Client: My target is the response regulator RamR from Streptomyces coelicolor: MGEMVRIAVVHDEKLLRSALVQLLRSDDTLDVSSHCLDADGPELSAALPADVCVVDGECLTGPEDAGAGRLRARYGDRLVVLATAKRPGVLRRAFDGGALGLVDKNAPAHRLITAVHTVARGERFLDETLTVALLKGAEMPLTTRELGVLTLASQGAPIAEIAARLHLSRGTVRNYMATAVRKVGARNRVDAIRIVQSAGWT

My starting design is a 71-residue minibinder: SKKKKIERVLKVMKENTPNSAKLAREIEEIVKENPTEKFYAFTLQIFDDFANILPKKVKKQIFKVLKEPED

Co-folded model of the target and the binder:
């Protein structure tokens, strides 16, 4: 086909969004539009159809995961997620979510263009550095419940609220918290929250 | 076995470029530290994604290994 590949760039930060658009438009076979991943939703709902969506993995880890769900509903697995080995939790979530493309933010610009064309064909693209990072990060020590407890605690929720929201007793929440602290090698709850946030697990 | 498939993919990478050999040695050490069937399956899933960015000859060799039936 001689048709252009339509690209939607989604990024919360205007300068970075503009830079990505400029980079992608250096390939004259790409038809590029851009949008903000606004939690209110009207901009993404109004976005033009696209064959591939390019998004920063950090935009998908906000307190409400509604933006990621909306992107997957609109673009399916035709996502190219920009990621870094320094944030293994963000990277793993993007991989587990089924995005076909994972591109290292530190890679040369031509890798993003190659990734977009690869994903447009329905093929997977995974950078070398992200391969190592995924394998190293695969042993996150917390269960889903333990991570959920720490995530709510990191948002300021007291034990009683966490218990109510997760349908657990307060004693059970305290046990998950203590186990999580021990498993990540933290000194206390605050330290455990910092460790998992730094790695991108929350 | 999944472990044998991983070892064969790593051998292909070690016999390619010095950069892919260095990467293969890094992956080999991580796999040695995680000797579980769950981790082997995850590693093979990652190899399926990762091979697409390798040179065409190496990519074909790796996909040939990955497509083999398990014992």
């Amino acid at each position: 086909m001689g048709e252009m590949v339509r690209i939607a760039v989604v990024h919360d930060e205007k300068l970075l969004r503009s830079a990505l658009v400029q980079l992608l438009r250096s390939d004259d076979t790409l038809d590029v539009s851009s949008h903000c991943l606004d939690a209110d939703g009207p901009e993404l709902s109004a976005a033009l159809p696209a064959d591939v969506c390019v998004v920063d993995g950090e935009c998908l880890t906000g307190p409400e995961d509604a933006g990621a769900g909306r992107l997957r509903a609109r673009y399916g697995d035709r996502l190219v997620v920009l990621a870094t080995a320094k944030r293994p939790g963000v990277l793993r979530r993007a991989f587990d979510g089924g995005a076909l493309g994972l591109v290292d933010k530190n890679a040369p610009a031509h890798r993003l263009i190659t990734a977009v064309h690869t994903v447009a064909r329905g093929e997977r693209f995974l950078d070398e550095t992200l391969t190592v990072a995924l394998l190293k990060g695969a042993e996150m020590p917390l269960t889903t419940r333990e991570l959920g407890v720490l995530t709510l605690a990191s948002q300021g929720a007291p034990i009683a609220e966490i218990a109510a929201r997760l349908h657990l007793s307060r004693g059970t929440v305290r046990n998950y918290m203590a186990t999580a602290v021990r498993k990540v090698g933290a000194r206390n709850r605050v330290d455990a929250i910092r460790i998992v946030q730094s790695a991108g697990w929350t | 076995s999944k472990k044998k498939k991983i070892e064969r993919v790593l051998k292909v990478m070690k016999e390619n470029t010095p950069n892919s050999a260095k990467l293969a040695r890094e992956i080999e050490e991580i796999v040695k530290e995680n000797p579980t069937e769950k981790f082997y399956a995850f590693t093979l899933q990652i190899f399926d994604d990762f091979a697409n960015i390798l040179p065409k000859k190496v990519k074909k060799q790796i996909f040939k290994v990955l497509k083999e039936p398990e014992d």

How does it sit?

Consultant: Helix 3 makes most of the contacts. Its F42 and I46 rest on the target's hydrophobic F95, L134 and L135, while D49, N52 and I53 lie along target residues R124 to D127. Helix 2 adds I27 and I30 against the target's L135. All structures and binding changes here are computed, not measured.

Client: Binder residue N19 has no steady target contact. Is my colleague right that N19R is predicted to bind more poorly than the start?

Consultant: No, predicted binding is comparable. The arginine only grazes the target's E128, probably too little for their opposite charges to matter. The start remains the template, the best design so far, on which each variant is built.

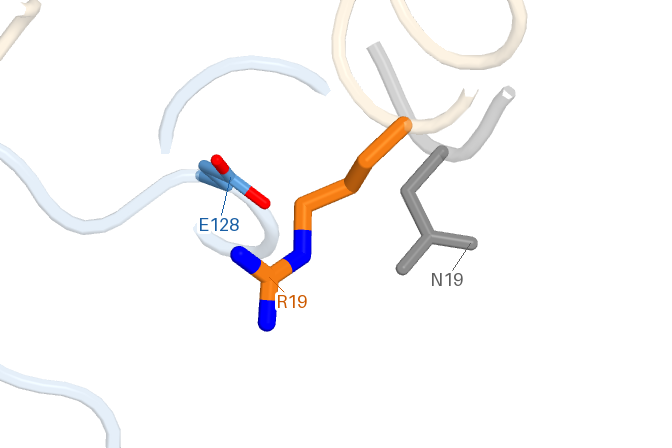
N19R near target E128, with the old side chain gray, the new one orange and target residues blue. Here and below, any dashes link polar atoms that lie close in one sampled model; only those that persist from model to model count as bonds in the text.

Client: The binder's F50 lies against target E128 and T131. Explain what F50L does.

Consultant: It impairs predicted binding and is not kept. Leucine still touches E128 but not T131, and the binder's I46 loses target L135. In these surroundings, the ring's longer reach seems useful.

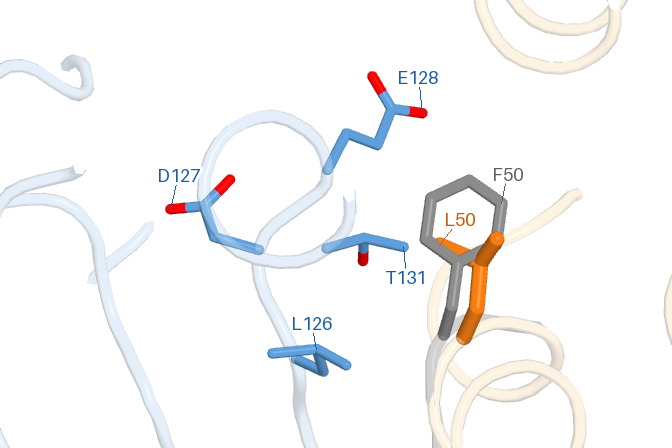
F50L with target L126, D127, E128 and T131.

Client: Binder D49 forms a salt bridge with target R124 and touches L126. Is binding diminished in the D49A variant?

Consultant: No, it is predicted to be enhanced. Alanine touches both residues without the salt bridge, and the binder's I46 now reaches L126 too. Holding a charge beside that leucine may cost more than the bridge repays. D49A joins the template.

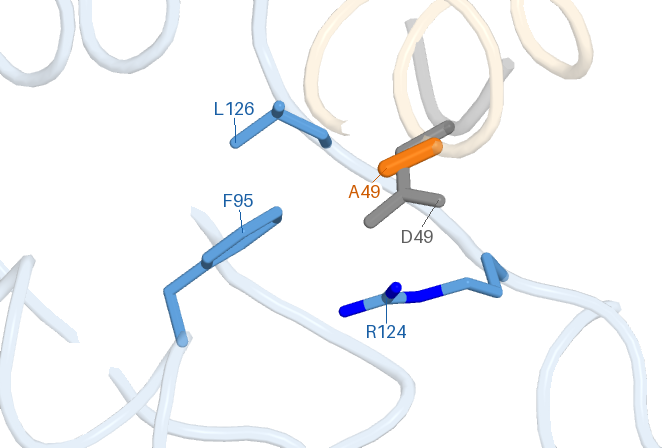
D49A with target F95, R124 and L126.

Client: Binder N19 is free of the target, Q45 touches its F95, I46 its F95, L126, T131, L134 and L135, and I53 its F125 and D127. Would N19R+Q45D+I46V+I53S be a gain or a loss?

Consultant: A predicted gain, and all four replacements enter the template. D45 keeps F95 and adds a salt bridge and a backbone hydrogen bond to target R124. V46 retains F95, L134 and L135. S53 touches F125 and hydrogen-bonds to the L126 backbone, while R19 merely brushes target E128 and T129.

The binder's D48 also pairs with R124, and its A49 forms a backbone-to-backbone hydrogen bond with L126. Smaller side chains may let helix 3 settle closer to the target's strand, but no single replacement can take the credit.

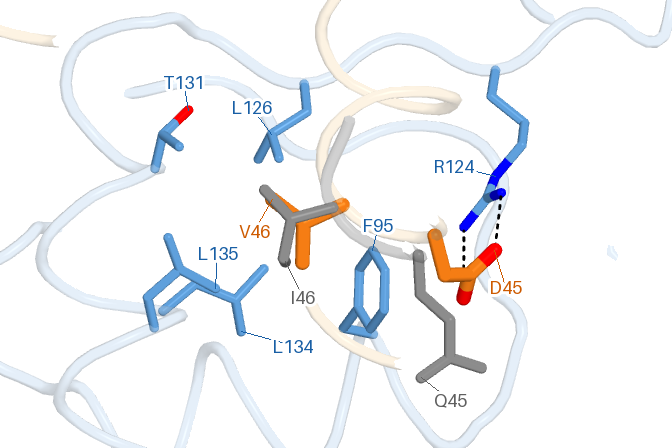
I46V and Q45D with target F95, R124, L126, T131, L134 and L135.

Client: Binder I30 rests on target L135 and K136. My colleague expects I30V to bind more poorly than the template. What is your opinion?

Consultant: Modelled binding is comparable, so the template stays. Valine reaches both residues, suggesting that isoleucine's extra methyl group is dispensable.

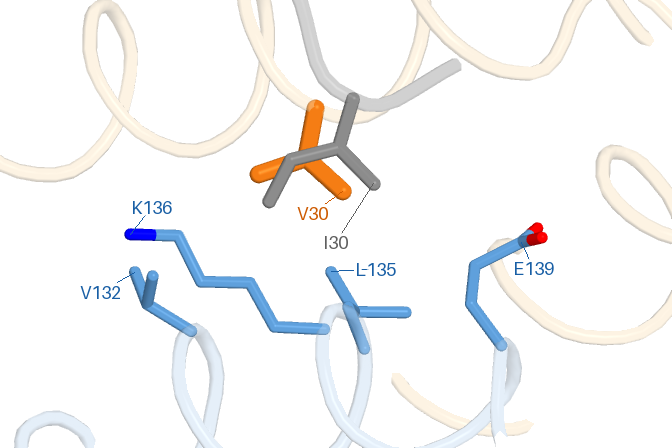
I30V with target V132, L135, K136 and E139.

Client: Explain what I30W does at that same contact with L135 and K136.

Consultant: It leaves predicted binding about unchanged, and I30 stays. Tryptophan keeps both contacts, reaches target E139 and hydrogen-bonds to the L135 backbone, while the binder's N34 loses E139. This position appears to accept different sizes without rewarding extra contact.

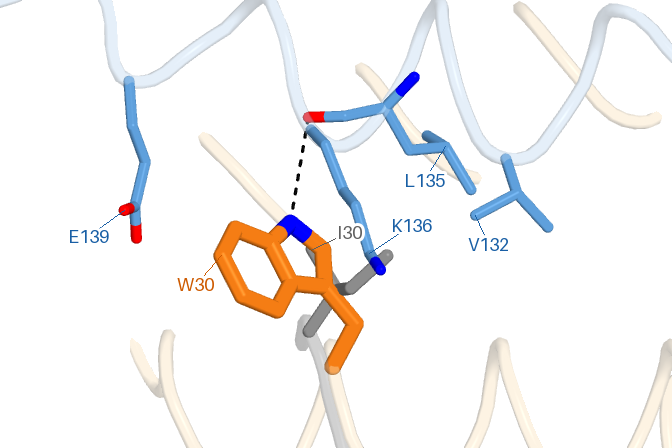
I30W with target V132, L135, K136 and E139.

Client: Binder F42 and V46 share target F95, L134 and L135, with F42 also on R92 and A138. Binder A49 meets R124 and L126, and F50 meets L126 and E128. Is binding diminished in F42Y+V46Y+A49L+F50L?

Consultant: Yes, predicted binding is greatly diminished, and the template stands. The variant cannot be placed reliably on the target, so there are no new contacts to interpret. Added bulk in the middle of the interface may prevent a fit, though the blame cannot be assigned to one replacement.

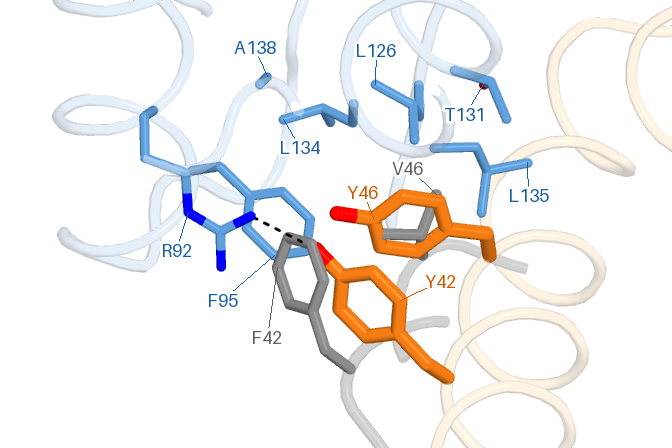
V46Y and F42Y with target R92, F95, L126, T131, L134, L135 and A138.

Client: Would A49W alone be a gain or a loss? The alanine touches target R124 and L126 and has that backbone bond.

Consultant: A predicted loss, so it is set aside. Tryptophan spreads onto target F95, A99 and L102, but the backbone bond to L126 disappears, as does binder D45's salt bridge with R124. The large ring probably disturbs the helix's close fit against the strand.

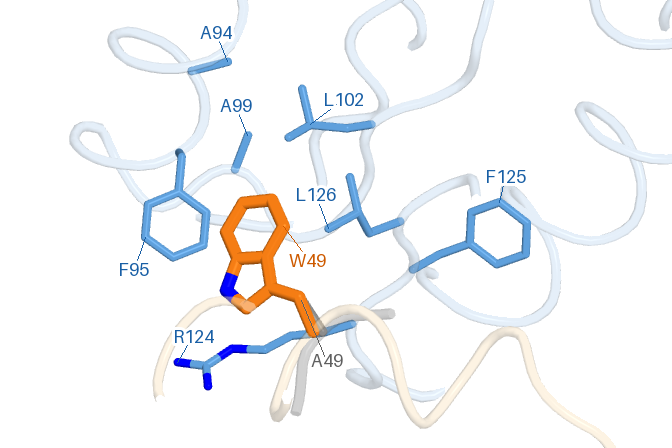
A49W with target F95, A99, L102, R124 and L126.

Client: Binder F39 sits on target L135 and A138. Is it true, as my colleague expects, that F39I binds more poorly than the template?

Consultant: Yes, the prediction agrees with your colleague, and F39 stays. Isoleucine keeps only A138, and the binder's V46 loses target L134. The shorter, branched side chain likely covers this hydrophobic patch less well.

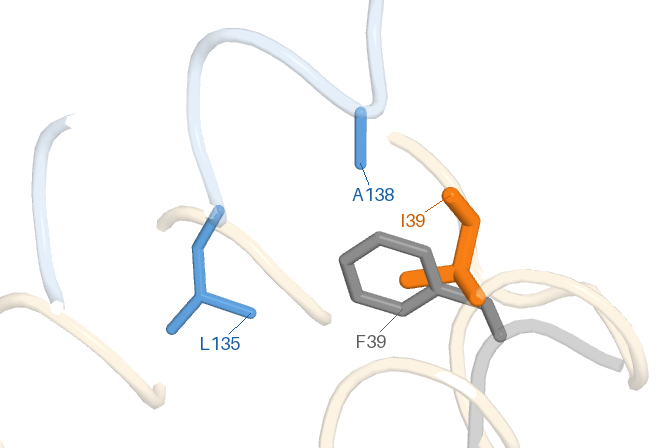
F39I with target L135 and A138.

Client: Binder D45 touches target F95 and holds R124 by a salt bridge and a backbone hydrogen bond. Explain what D45R does.

Consultant: It leaves computed binding essentially unchanged, so D45 remains. Arginine keeps F95 and, although close to the like-charged R124, forms a salt bridge with target D96. One charge partner may substitute for the other.

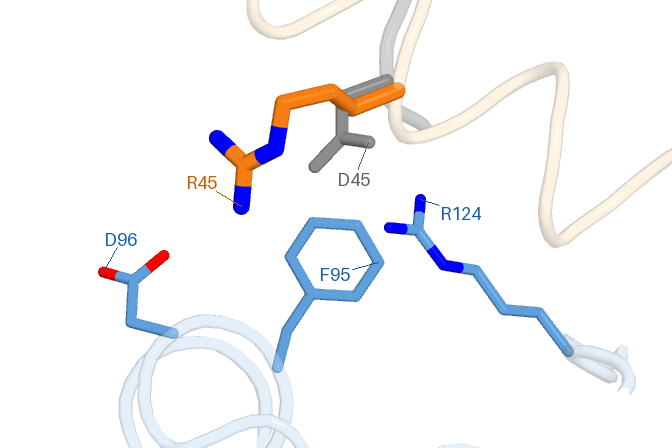
D45R with target F95, D96 and R124.

Client: In the current template, F50 touches target L126 and E128. Is binding diminished by F50L here?

Consultant: No, this time it is predicted to be enhanced, and F50L joins the template. Leucine touches only E128, but the binder's L54 now meets E128 too, and its K38 forms a salt bridge with target E139.

In the starting design, this replacement costs a contact with target T131. Here the ring already lacks that contact, so shrinking it may cost little and let the helix resettle. The same replacement can have opposite effects with different neighbours.

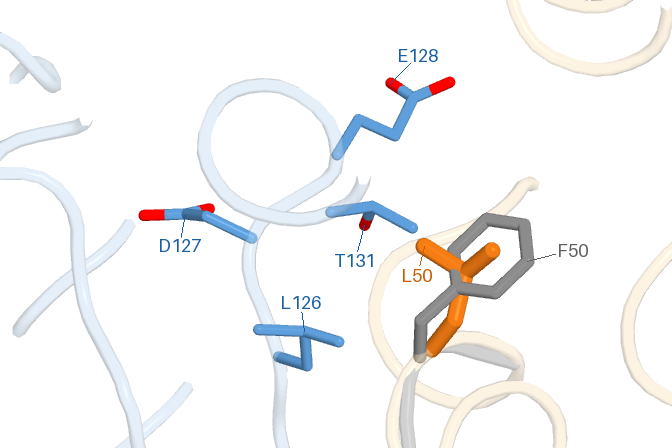
F50L in the later template, with target L126, D127, E128 and T131.

Client: Binder A49 still lies on target R124 and L126, backbone bond intact. Would A49Y be a gain or a loss?

Consultant: Neither one, by the prediction, so alanine stays. Tyrosine adds target F95, L100 and F125 and hydrogen-bonds to the A99 backbone, while binder D45 loses F95 and its backbone bond to R124. These changes may cancel. Unlike tryptophan in the previous template, tyrosine preserves the bond to L126, which could explain why its bulk is tolerated.

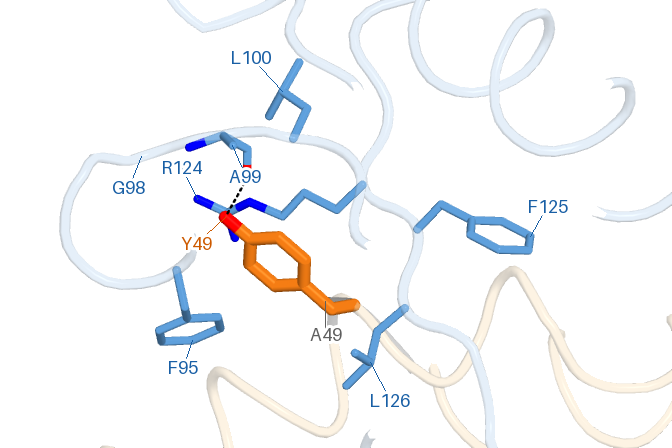
A49Y with target F95, A99, L100, R124, F125 and L126.

Client: Binder E26 touches target V132, and F42 covers R92, F95, L134 and L135. Binder N52 and S53 touch T118 and F125 and bond to the R124 and L126 backbones, respectively. Is my colleague right to expect poorer binding from E26Q+F42L+N52D+S53Y?

Consultant: Yes, predicted binding is far poorer, and nothing is kept. Q26 still touches V132, but L42 loses L134. D52 hydrogen-bonds to T118 yet sits near the target's like-charged E123, and Y53 bonds to target R111 and D127. Both former bonds to the target backbone are gone, along with binder D45's links to R124. Thinner packing and a disrupted polar network plausibly contribute, though their effects cannot be separated.

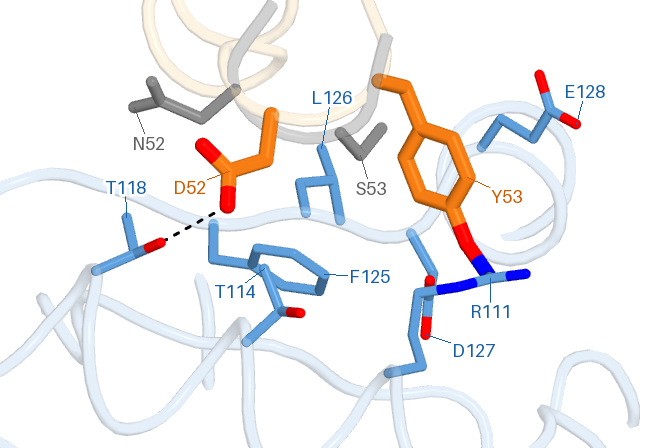
S53Y and N52D with target R111, T118, F125, L126, D127 and E128.

Client: Binder I27 touches target L135, L54 touches E128, and F42 and N52 sit as I just described. Explain what I27S+F42Q+N52K+L54Y does.

Consultant: It severely impairs predicted binding, so the template is unchanged. S27 and Q42 only skim the target, and Q42 leaves F95, L134 and L135 altogether. K52 puts positive charge beside target R124, and binder A49 loses its backbone bond to L126. Y54 gains a hydrogen bond to E128. Lost hydrophobic cover and charge repulsion are likely causes, but neither is isolated.

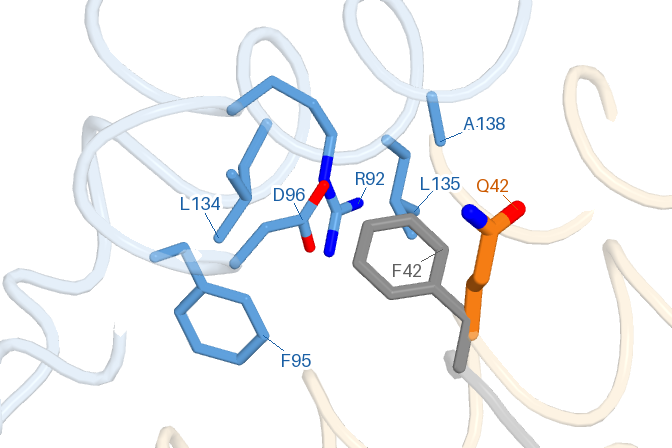
F42Q with target R92, F95, D96, L134, L135 and A138.

Client: Which design is best overall?

Consultant: The template carrying N19R+Q45D+I46V+D49A+F50L+I53S. It is predicted to bind far better than the start, with a confidently modelled interface: SKKKKIERVLKVMKENTPRSAKLAREIEEIVKENPTEKFYAFTLDVFDALANSLPKKVKKQIFKVLKEPED

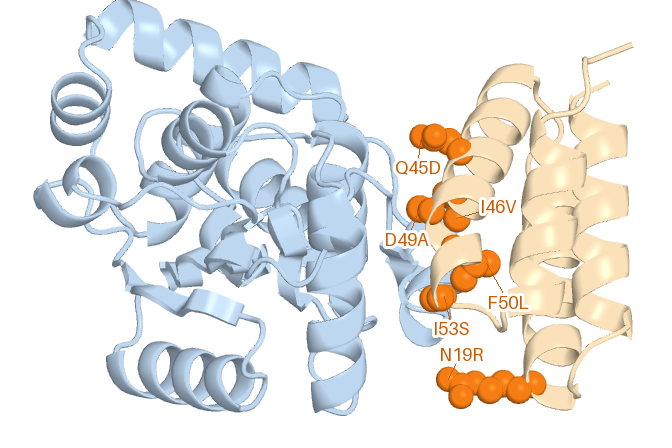
The whole final complex, with the target pale blue, the binder pale orange and side chains that differ from the start as orange spheres.

Client: What does this target want from a binder?

Consultant: The predictions favor hydrophobic cover over the target's F95, L134 and L135, supplied by the binder's aromatic F39 and F42 and aliphatic I27 and V46. They also favor a close fit along target R124 to L126, with alanine rather than aspartate at binder position 49, and small polar N52 and S53 bonding to the target backbone. Binder D45 and D48 pair with R124, although arginine serves about as well at 45. Positions 19 and 30 tolerate the replacements tried, and leucine is favored at 50 only in the remodelled helix.

They disfavor isoleucine at binder position 39 and tryptophan at 49. On the less direct evidence of combined replacements, they also argue against a smaller or polar residue at 42, bulk at 46 or 53, and charge at 52. Above all, they favor preserving the hydrophobic cover and backbone hydrogen bonds over simply adding contacts.